# Side-chain changes in a helical minibinder for a UPF0102 protein

The starting design was a 77-residue minibinder with three helices, set against the UPF0102 protein CDO73_20175 from Saccharibacillus. Its first and third helices lay against the target's strands and neighboring loops. All structures and binding outcomes here were computed, and none was measured.

Target sequence: MSDNERKTKEAPASAGAASLHRGPARTAYTRKEKGKAAEDAAALHLERNGWTVKERNWSCRTGELDLIAVRGETILFVEVRSRSGSGFGLPAESVDARKIRKVRHTAEAYLHRFGLSDRPIRFDVIAVMLGRNLEIRSLEQIEEAF

Starting binder sequence: QESALEKIVKKMIKKGKKLAKKYGLSPKEMKKALKKLKKELEKLEKNGDFEDDDEMEDDAWSMFWDMIAALKVAARQ

From the binder's first helix, L19, K22 and Y23 met the target's C-terminal stretch at I142, E143 and E144. From the third, W65 rested on target R81, V125, I142 and A145, while D58 lay against target K99. Binder D66 formed a salt bridge with target R83, and binder K72 and R76 did the same with target E140.

Each design below made one change to the parent sequence, meaning the best binder up to that point, and was compared with it.

## The target's C-terminal stretch and the loop around K99

With K15I in place, the binder was predicted to fall far short of the parent sequence. K15, in the first helix, had only grazed target E144 and A145, yet the variant had no reliable bound pose. A long, positive side chain may suit this acidic end of the target better than a branched hydrocarbon.

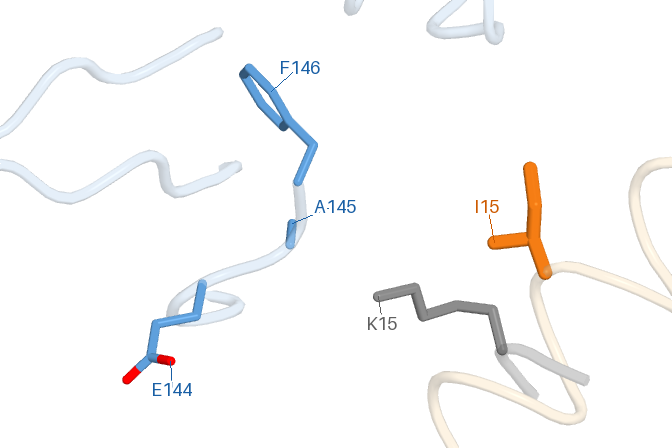
K15I beside target E144, A145 and F146, with the old side chain in gray, the new one in orange and target residues in blue. Each close-up shows one of several predicted models, with close polar atoms joined by dashes; the text goes by what most predictions agree on, which may be fewer bonds.

D58E yielded a binder expected to grip the target less firmly than the parent sequence. D58, in the third helix, had rested against target K99, whereas the glutamate variant could not be placed with confidence. Both residues are acidic, so the extra methylene presumably spoiled a fit that depended on length.

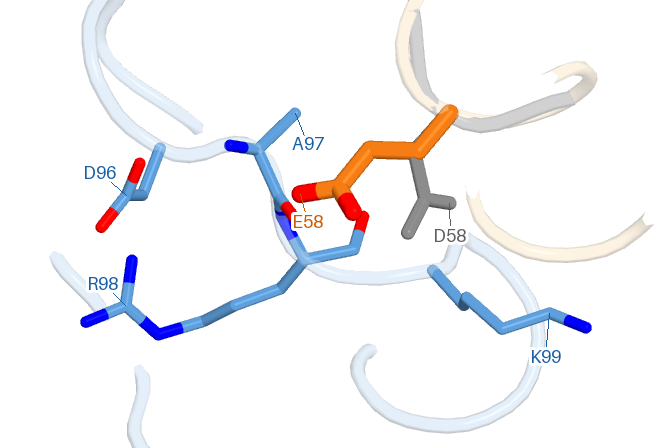
D58E laid onto the parent pose, with target D96, A97, R98 and K99.

The model suggested that E57L, one position earlier, hindered recognition of the target. Glutamate had made only glancing contact with target R101, and leucine left the binding pose uncertain. Opposite charges attract without close packing, which may explain why so loose a contact mattered.

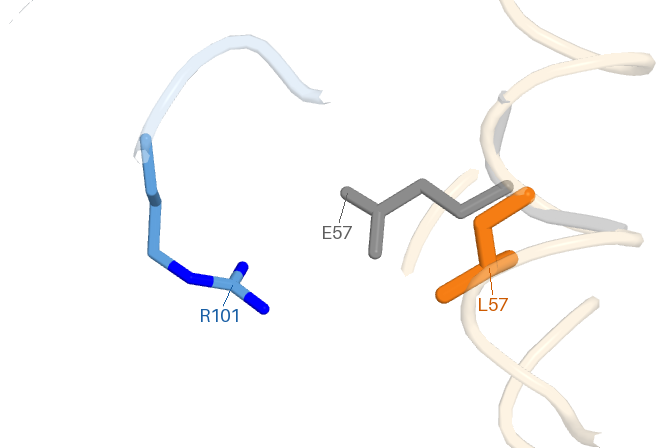
E57L laid onto the parent pose, near target R101.

With Y23F, predicted binding came out much weaker than for the parent sequence. The binder's tyrosine had hydrogen-bonded to the backbone of target E143, and no dependable pose emerged with phenylalanine. Since the two differ only by a hydroxyl, that group probably helped fix the first helix against the target strand.

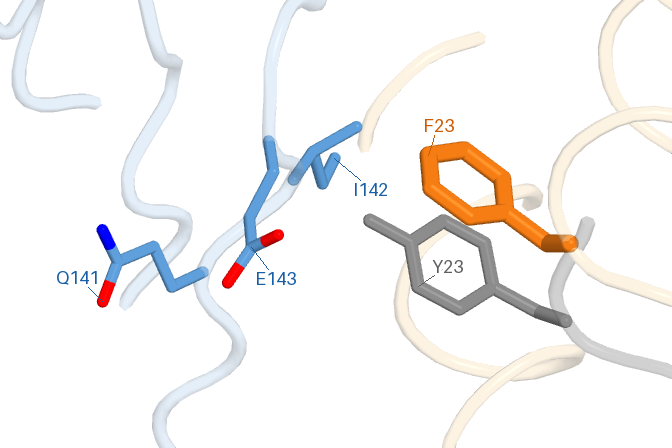
Y23F next to target Q141, I142 and E143.

## The binder's second helix

The modelled interface after L37V was plausibly more stable than that of the parent sequence. Neither leucine nor valine at this second-helix position touched the target steadily, and elsewhere binder M67 lost its packing against target F88. These contacts did not explain the gain, though the smaller side chain may have altered how the helices settled together. L37V was carried forward into the parent sequence.

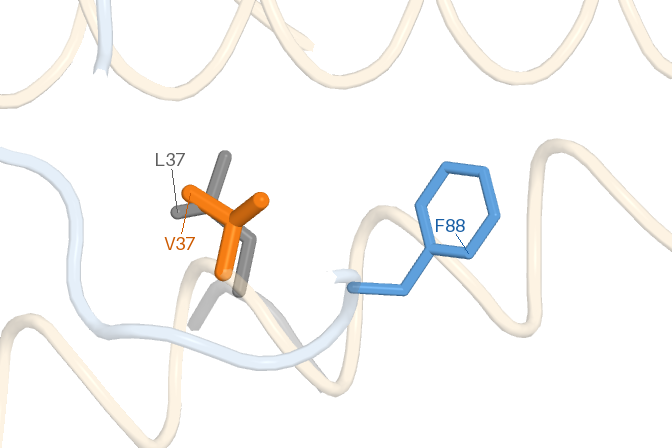
L37V in the binder's second helix, with target F88.

## Around target I142 and E140

With Y23I in place, the binder was computed to perform far worse than the new parent sequence. In that parent, Y23 lay on target I142 as well as bonding to the E143 backbone. The isoleucine variant had no trustworthy pose, consistent with a need for tyrosine's reach and hydroxyl.

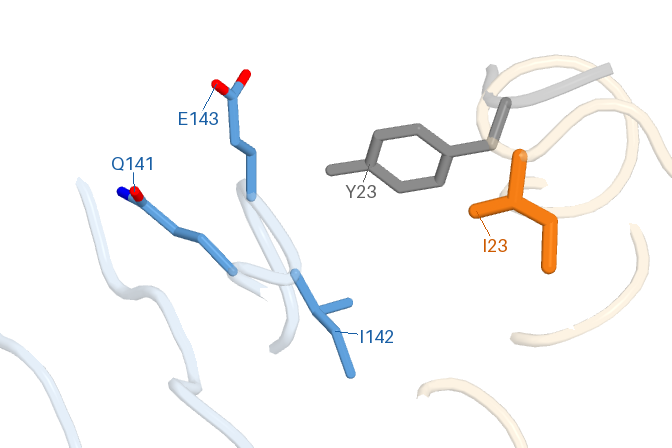
Y23I laid onto the parent pose, with target Q141, I142 and E143.

L19K gave a binder predicted to hold the target much less firmly than the parent sequence. L19, a helical turn from Y23, had packed against target I142, and with lysine the model found no convincing arrangement. Although target glutamates lay nearby, a charged group was probably a poor partner for the isoleucine directly opposite.

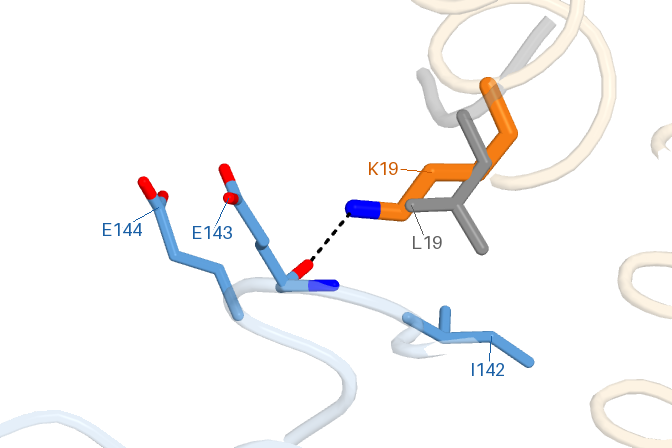
L19K facing target I142, E143 and E144.

According to the model, W65F severely hindered recognition of the target. The tryptophan in the binder's third helix had spanned target R81, I100, V125, I142, A145 and F146, while the phenylalanine variant could not be positioned reliably. An aromatic ring alone was apparently insufficient, perhaps because it lacked the indole's breadth and its NH donor.

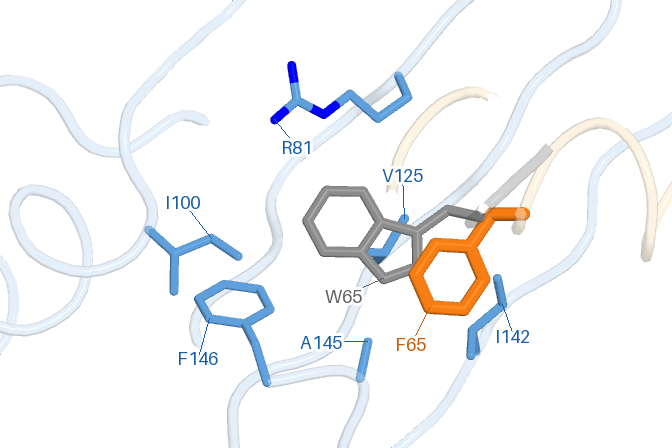
W65F laid onto the parent pose, among target R81, I100, V125, I142, A145 and F146.

With Y23W, computed binding was far weaker than for the parent sequence. No credible pose remained to replace tyrosine's contacts with target I142 and the E143 backbone. Tryptophan can donate a hydrogen bond, but from a different point on a bulkier ring. Together, the replacements at this position suggested a need for a donor placed just where tyrosine put it.

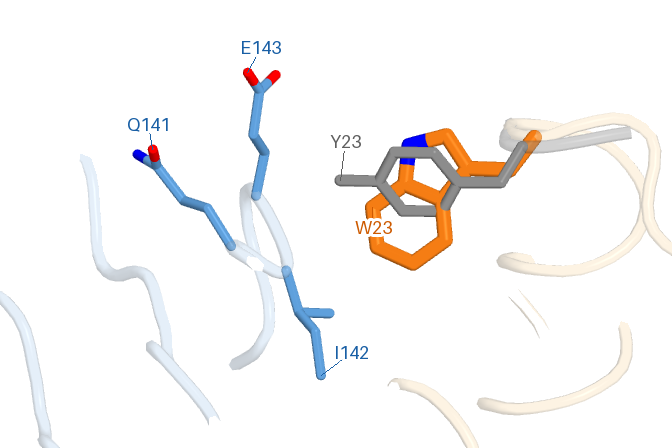
Y23W laid onto the parent pose, with target Q141, I142 and E143.

After R76F, the predicted interface was plausibly much less stable than the parent's. R76, near the end of the binder's third helix, had formed a salt bridge with target E140, and the variant's placement was uncertain. Phenylalanine offers a carboxylate neither an opposite charge nor a hydrogen bond donor, which likely accounted for the loss.

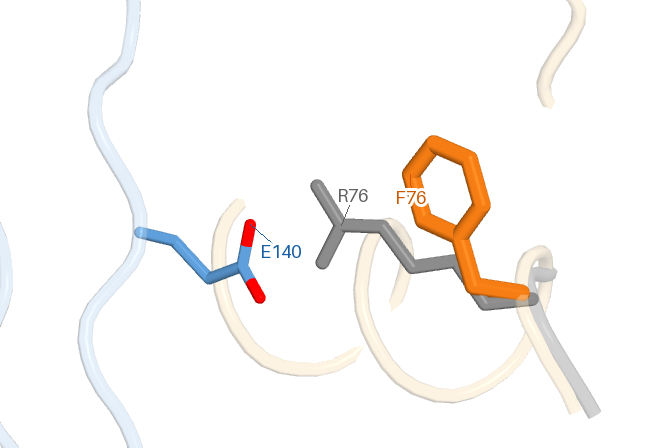
R76F laid onto the parent pose, opposite target E140.

With L19V in place, the binder was expected to underperform the parent sequence by a wide margin. Leucine had reached target I142, but the valine variant lacked a well-defined pose. Valine is hydrophobic too, but shorter and less favorable in a helix. Taken with L19K, this suggested that both leucine's shape and its nonpolar character mattered.

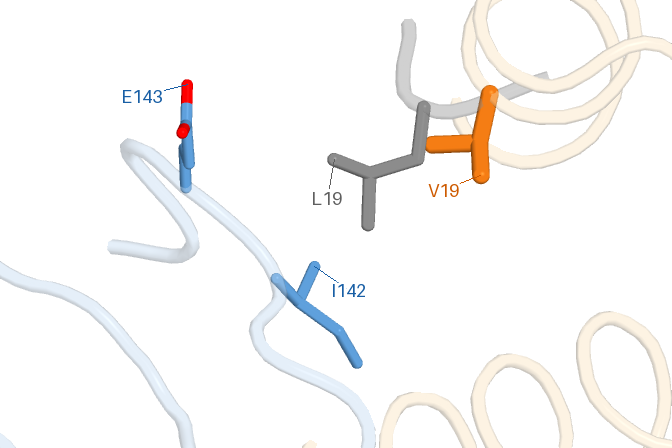
L19V beside target I142 and E143.

## The strand surface at target R83 and the loop at L90

D66F yielded a binder predicted to grip the target far more firmly than the parent sequence. The binder's aspartate had touched only target R83, with which it formed a salt bridge. Phenylalanine spread across target R81, S82, R83, A127 and M129. Arginine's hydrocarbon stem and flat guanidinium group can both support an aromatic ring, and covering this broader surface probably outweighed the lost ion pair. D66F joined L37V in the parent sequence.

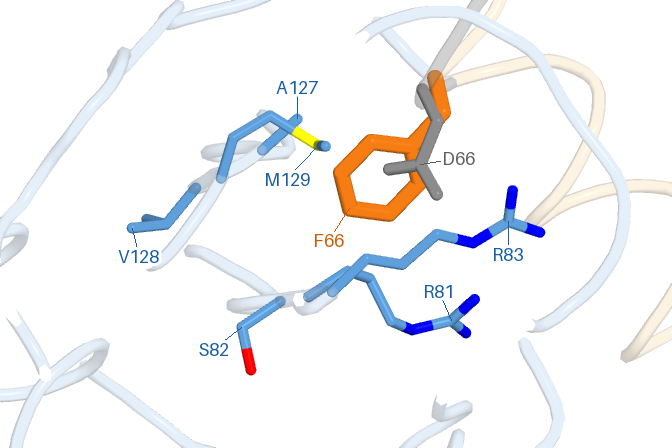
D66F against target R81, S82, R83, A127, V128 and M129.

The model indicated that D59N further enhanced recognition of the target. D59, in the third helix, had no steady target contact, and asparagine merely brushed target L90. A neutral amide may sit more easily beside a leucine than a carboxylate does, but so faint a contact did not establish the cause. D59N was also retained in the parent sequence.

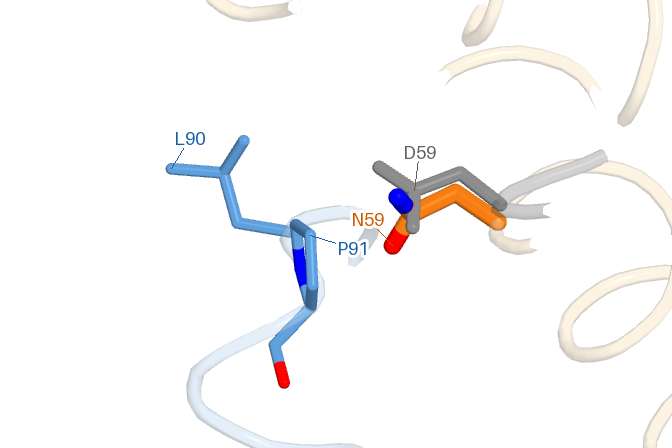
D59N near target L90 and P91.

## Charged partners along target E140 to F146

With K72M, predicted binding came out about equal to that of the parent sequence. Binder K72 had formed a salt bridge with target E140 and a hydrogen bond to the Q141 backbone, whereas methionine only skimmed E140, Q141 and I142. Elsewhere, binder V37 gained packing against target F88. That contact, or the continued presence of binder R76, may have made the lysine dispensable. The parent kept K72.

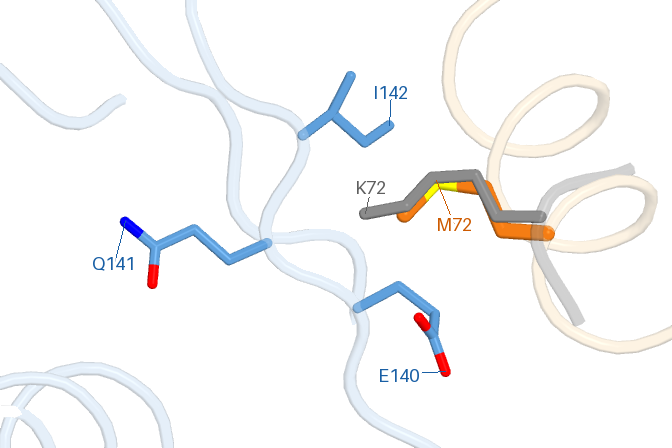
K72M alongside target E140, Q141 and I142.

The computed interface after K22R was plausibly as stable as before. Arginine preserved the salt bridges from the binder's first helix to target E143 and E144, while its packing shifted from E143 to E144. Binder D54 also gained packing against target R101. Either long, positive side chain seemed able to serve these glutamates, and the parent kept K22.

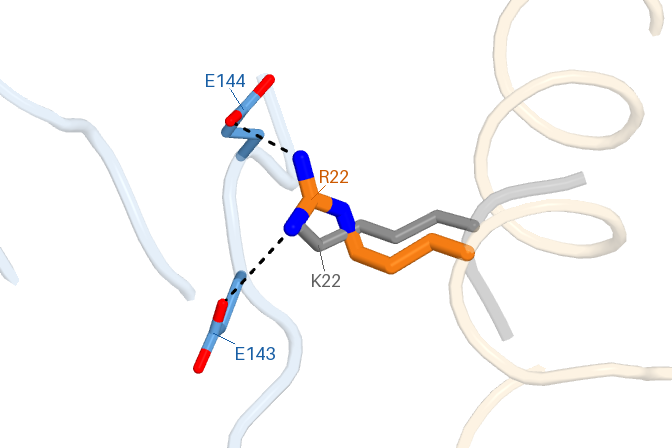
K22R opposite target E143 and E144.

With K15R in place, the binder roughly matched the parent sequence in predicted binding. By this stage, K15 hydrogen-bonded to the backbone of target E144 and rested on A145. Arginine did both and also reached F146, but brought its charge close to the similarly positive target R104. Added packing and repulsion may have cancelled, and the change was not adopted.

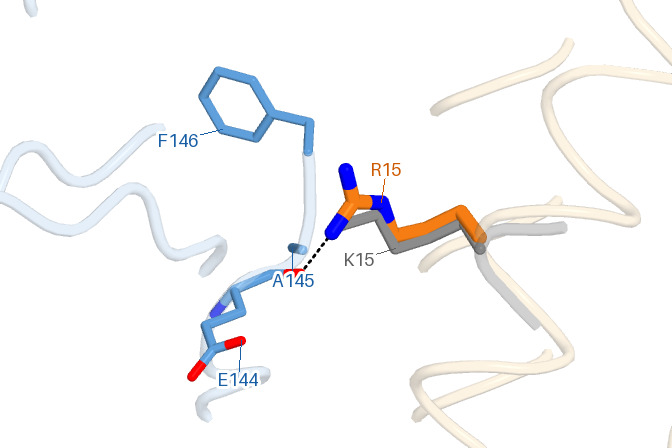
K15R beside target E144, A145 and F146.

## The adjoining patches under binder positions 65 and 66

W65L produced a binder expected to hold the target less firmly than the parent sequence. Leucine stayed on target V125, I142 and A145, but lost tryptophan's packing against R81, I100 and F146 and its hydrogen bond to the A145 backbone. Binder K15 also lost its packing on A145. A smaller hydrophobic group appeared to satisfy only part of the site.

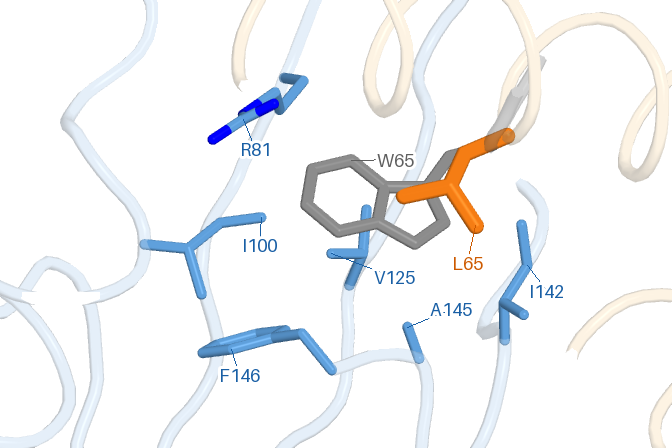
W65L among target R81, I100, V125, I142, A145 and F146.

The model suggested that F66S greatly hindered recognition of the target. Phenylalanine had covered target R81 to R83 and A127 to M129, whereas serine scarcely reached R83. Binder K72 gained packing on target E140, but K22 lost its salt bridge to E144, and D58 and W65 lost their hydrogen bonds to the target backbone at I100 and A145, respectively. The ring therefore seemed to steady the interface well beyond its own patch.

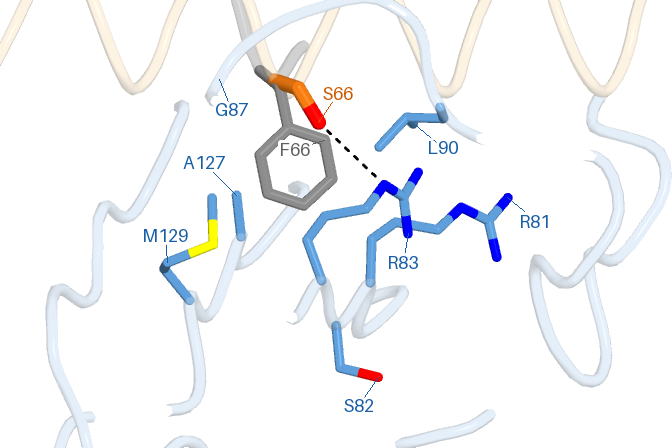
F66S with target R81, S82, R83, G87, L90, A127 and M129.

With W65H, predicted binding was much weaker than for the parent sequence. Histidine kept the hydrogen bond to the target A145 backbone, added one to R81, and still lay on R81, V125 and I142. However, it no longer packed on I100, A145 or F146. Elsewhere, binder K15 gained packing on target F146, while D58 lost its bond to the I100 backbone. Hydrogen bonding apparently could not replace the broad nonpolar surface of tryptophan.

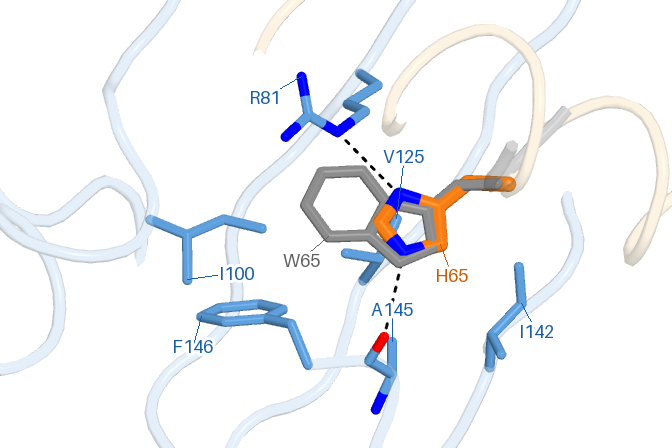
W65H among target R81, I100, V125, I142, A145 and F146.

## What the predictions favor at this target

The best design carried L37V, D66F and D59N. It had a confidently modelled interface and was predicted to bind far better than the starting design.

Best binder sequence: QESALEKIVKKMIKKGKKLAKKYGLSPKEMKKALKKVKKELEKLEKNGDFEDDDEMEDNAWSMFWFMIAALKVAARQ

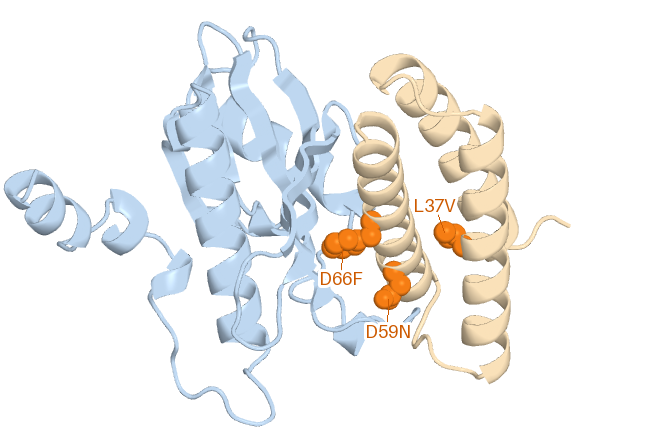
The whole complex, with the target in pale blue, the binder in pale orange and side chains that differ from the start as orange spheres.

The predictions favored large aromatic side chains side by side on the binder's third helix. Position 65 called for tryptophan, reaching from target R81 to F146 and bonding to the A145 backbone, and every smaller replacement tried fared worse. At position 66, phenylalanine across target R81 to R83 and A127 to M129 was preferred over small polar residues, even one that formed a salt bridge. On the first helix, the model favored leucine at 19 against target I142 and tyrosine at 23 for the E143 backbone, with even close relatives best avoided.

Around this center, the predictions favored lysine or arginine at binder positions 15 and 22 near the target's acidic tail, and arginine at 76 opposite E140. They also favored glutamate at 57 and the shorter aspartate at 58 near target R101 and K99. Hydrophobic replacements were unfavorable at 15, 57 and 76, although position 72 tolerated methionine. Valine at 37 and asparagine at 59 were preferred as well, for reasons that their contacts left unclear.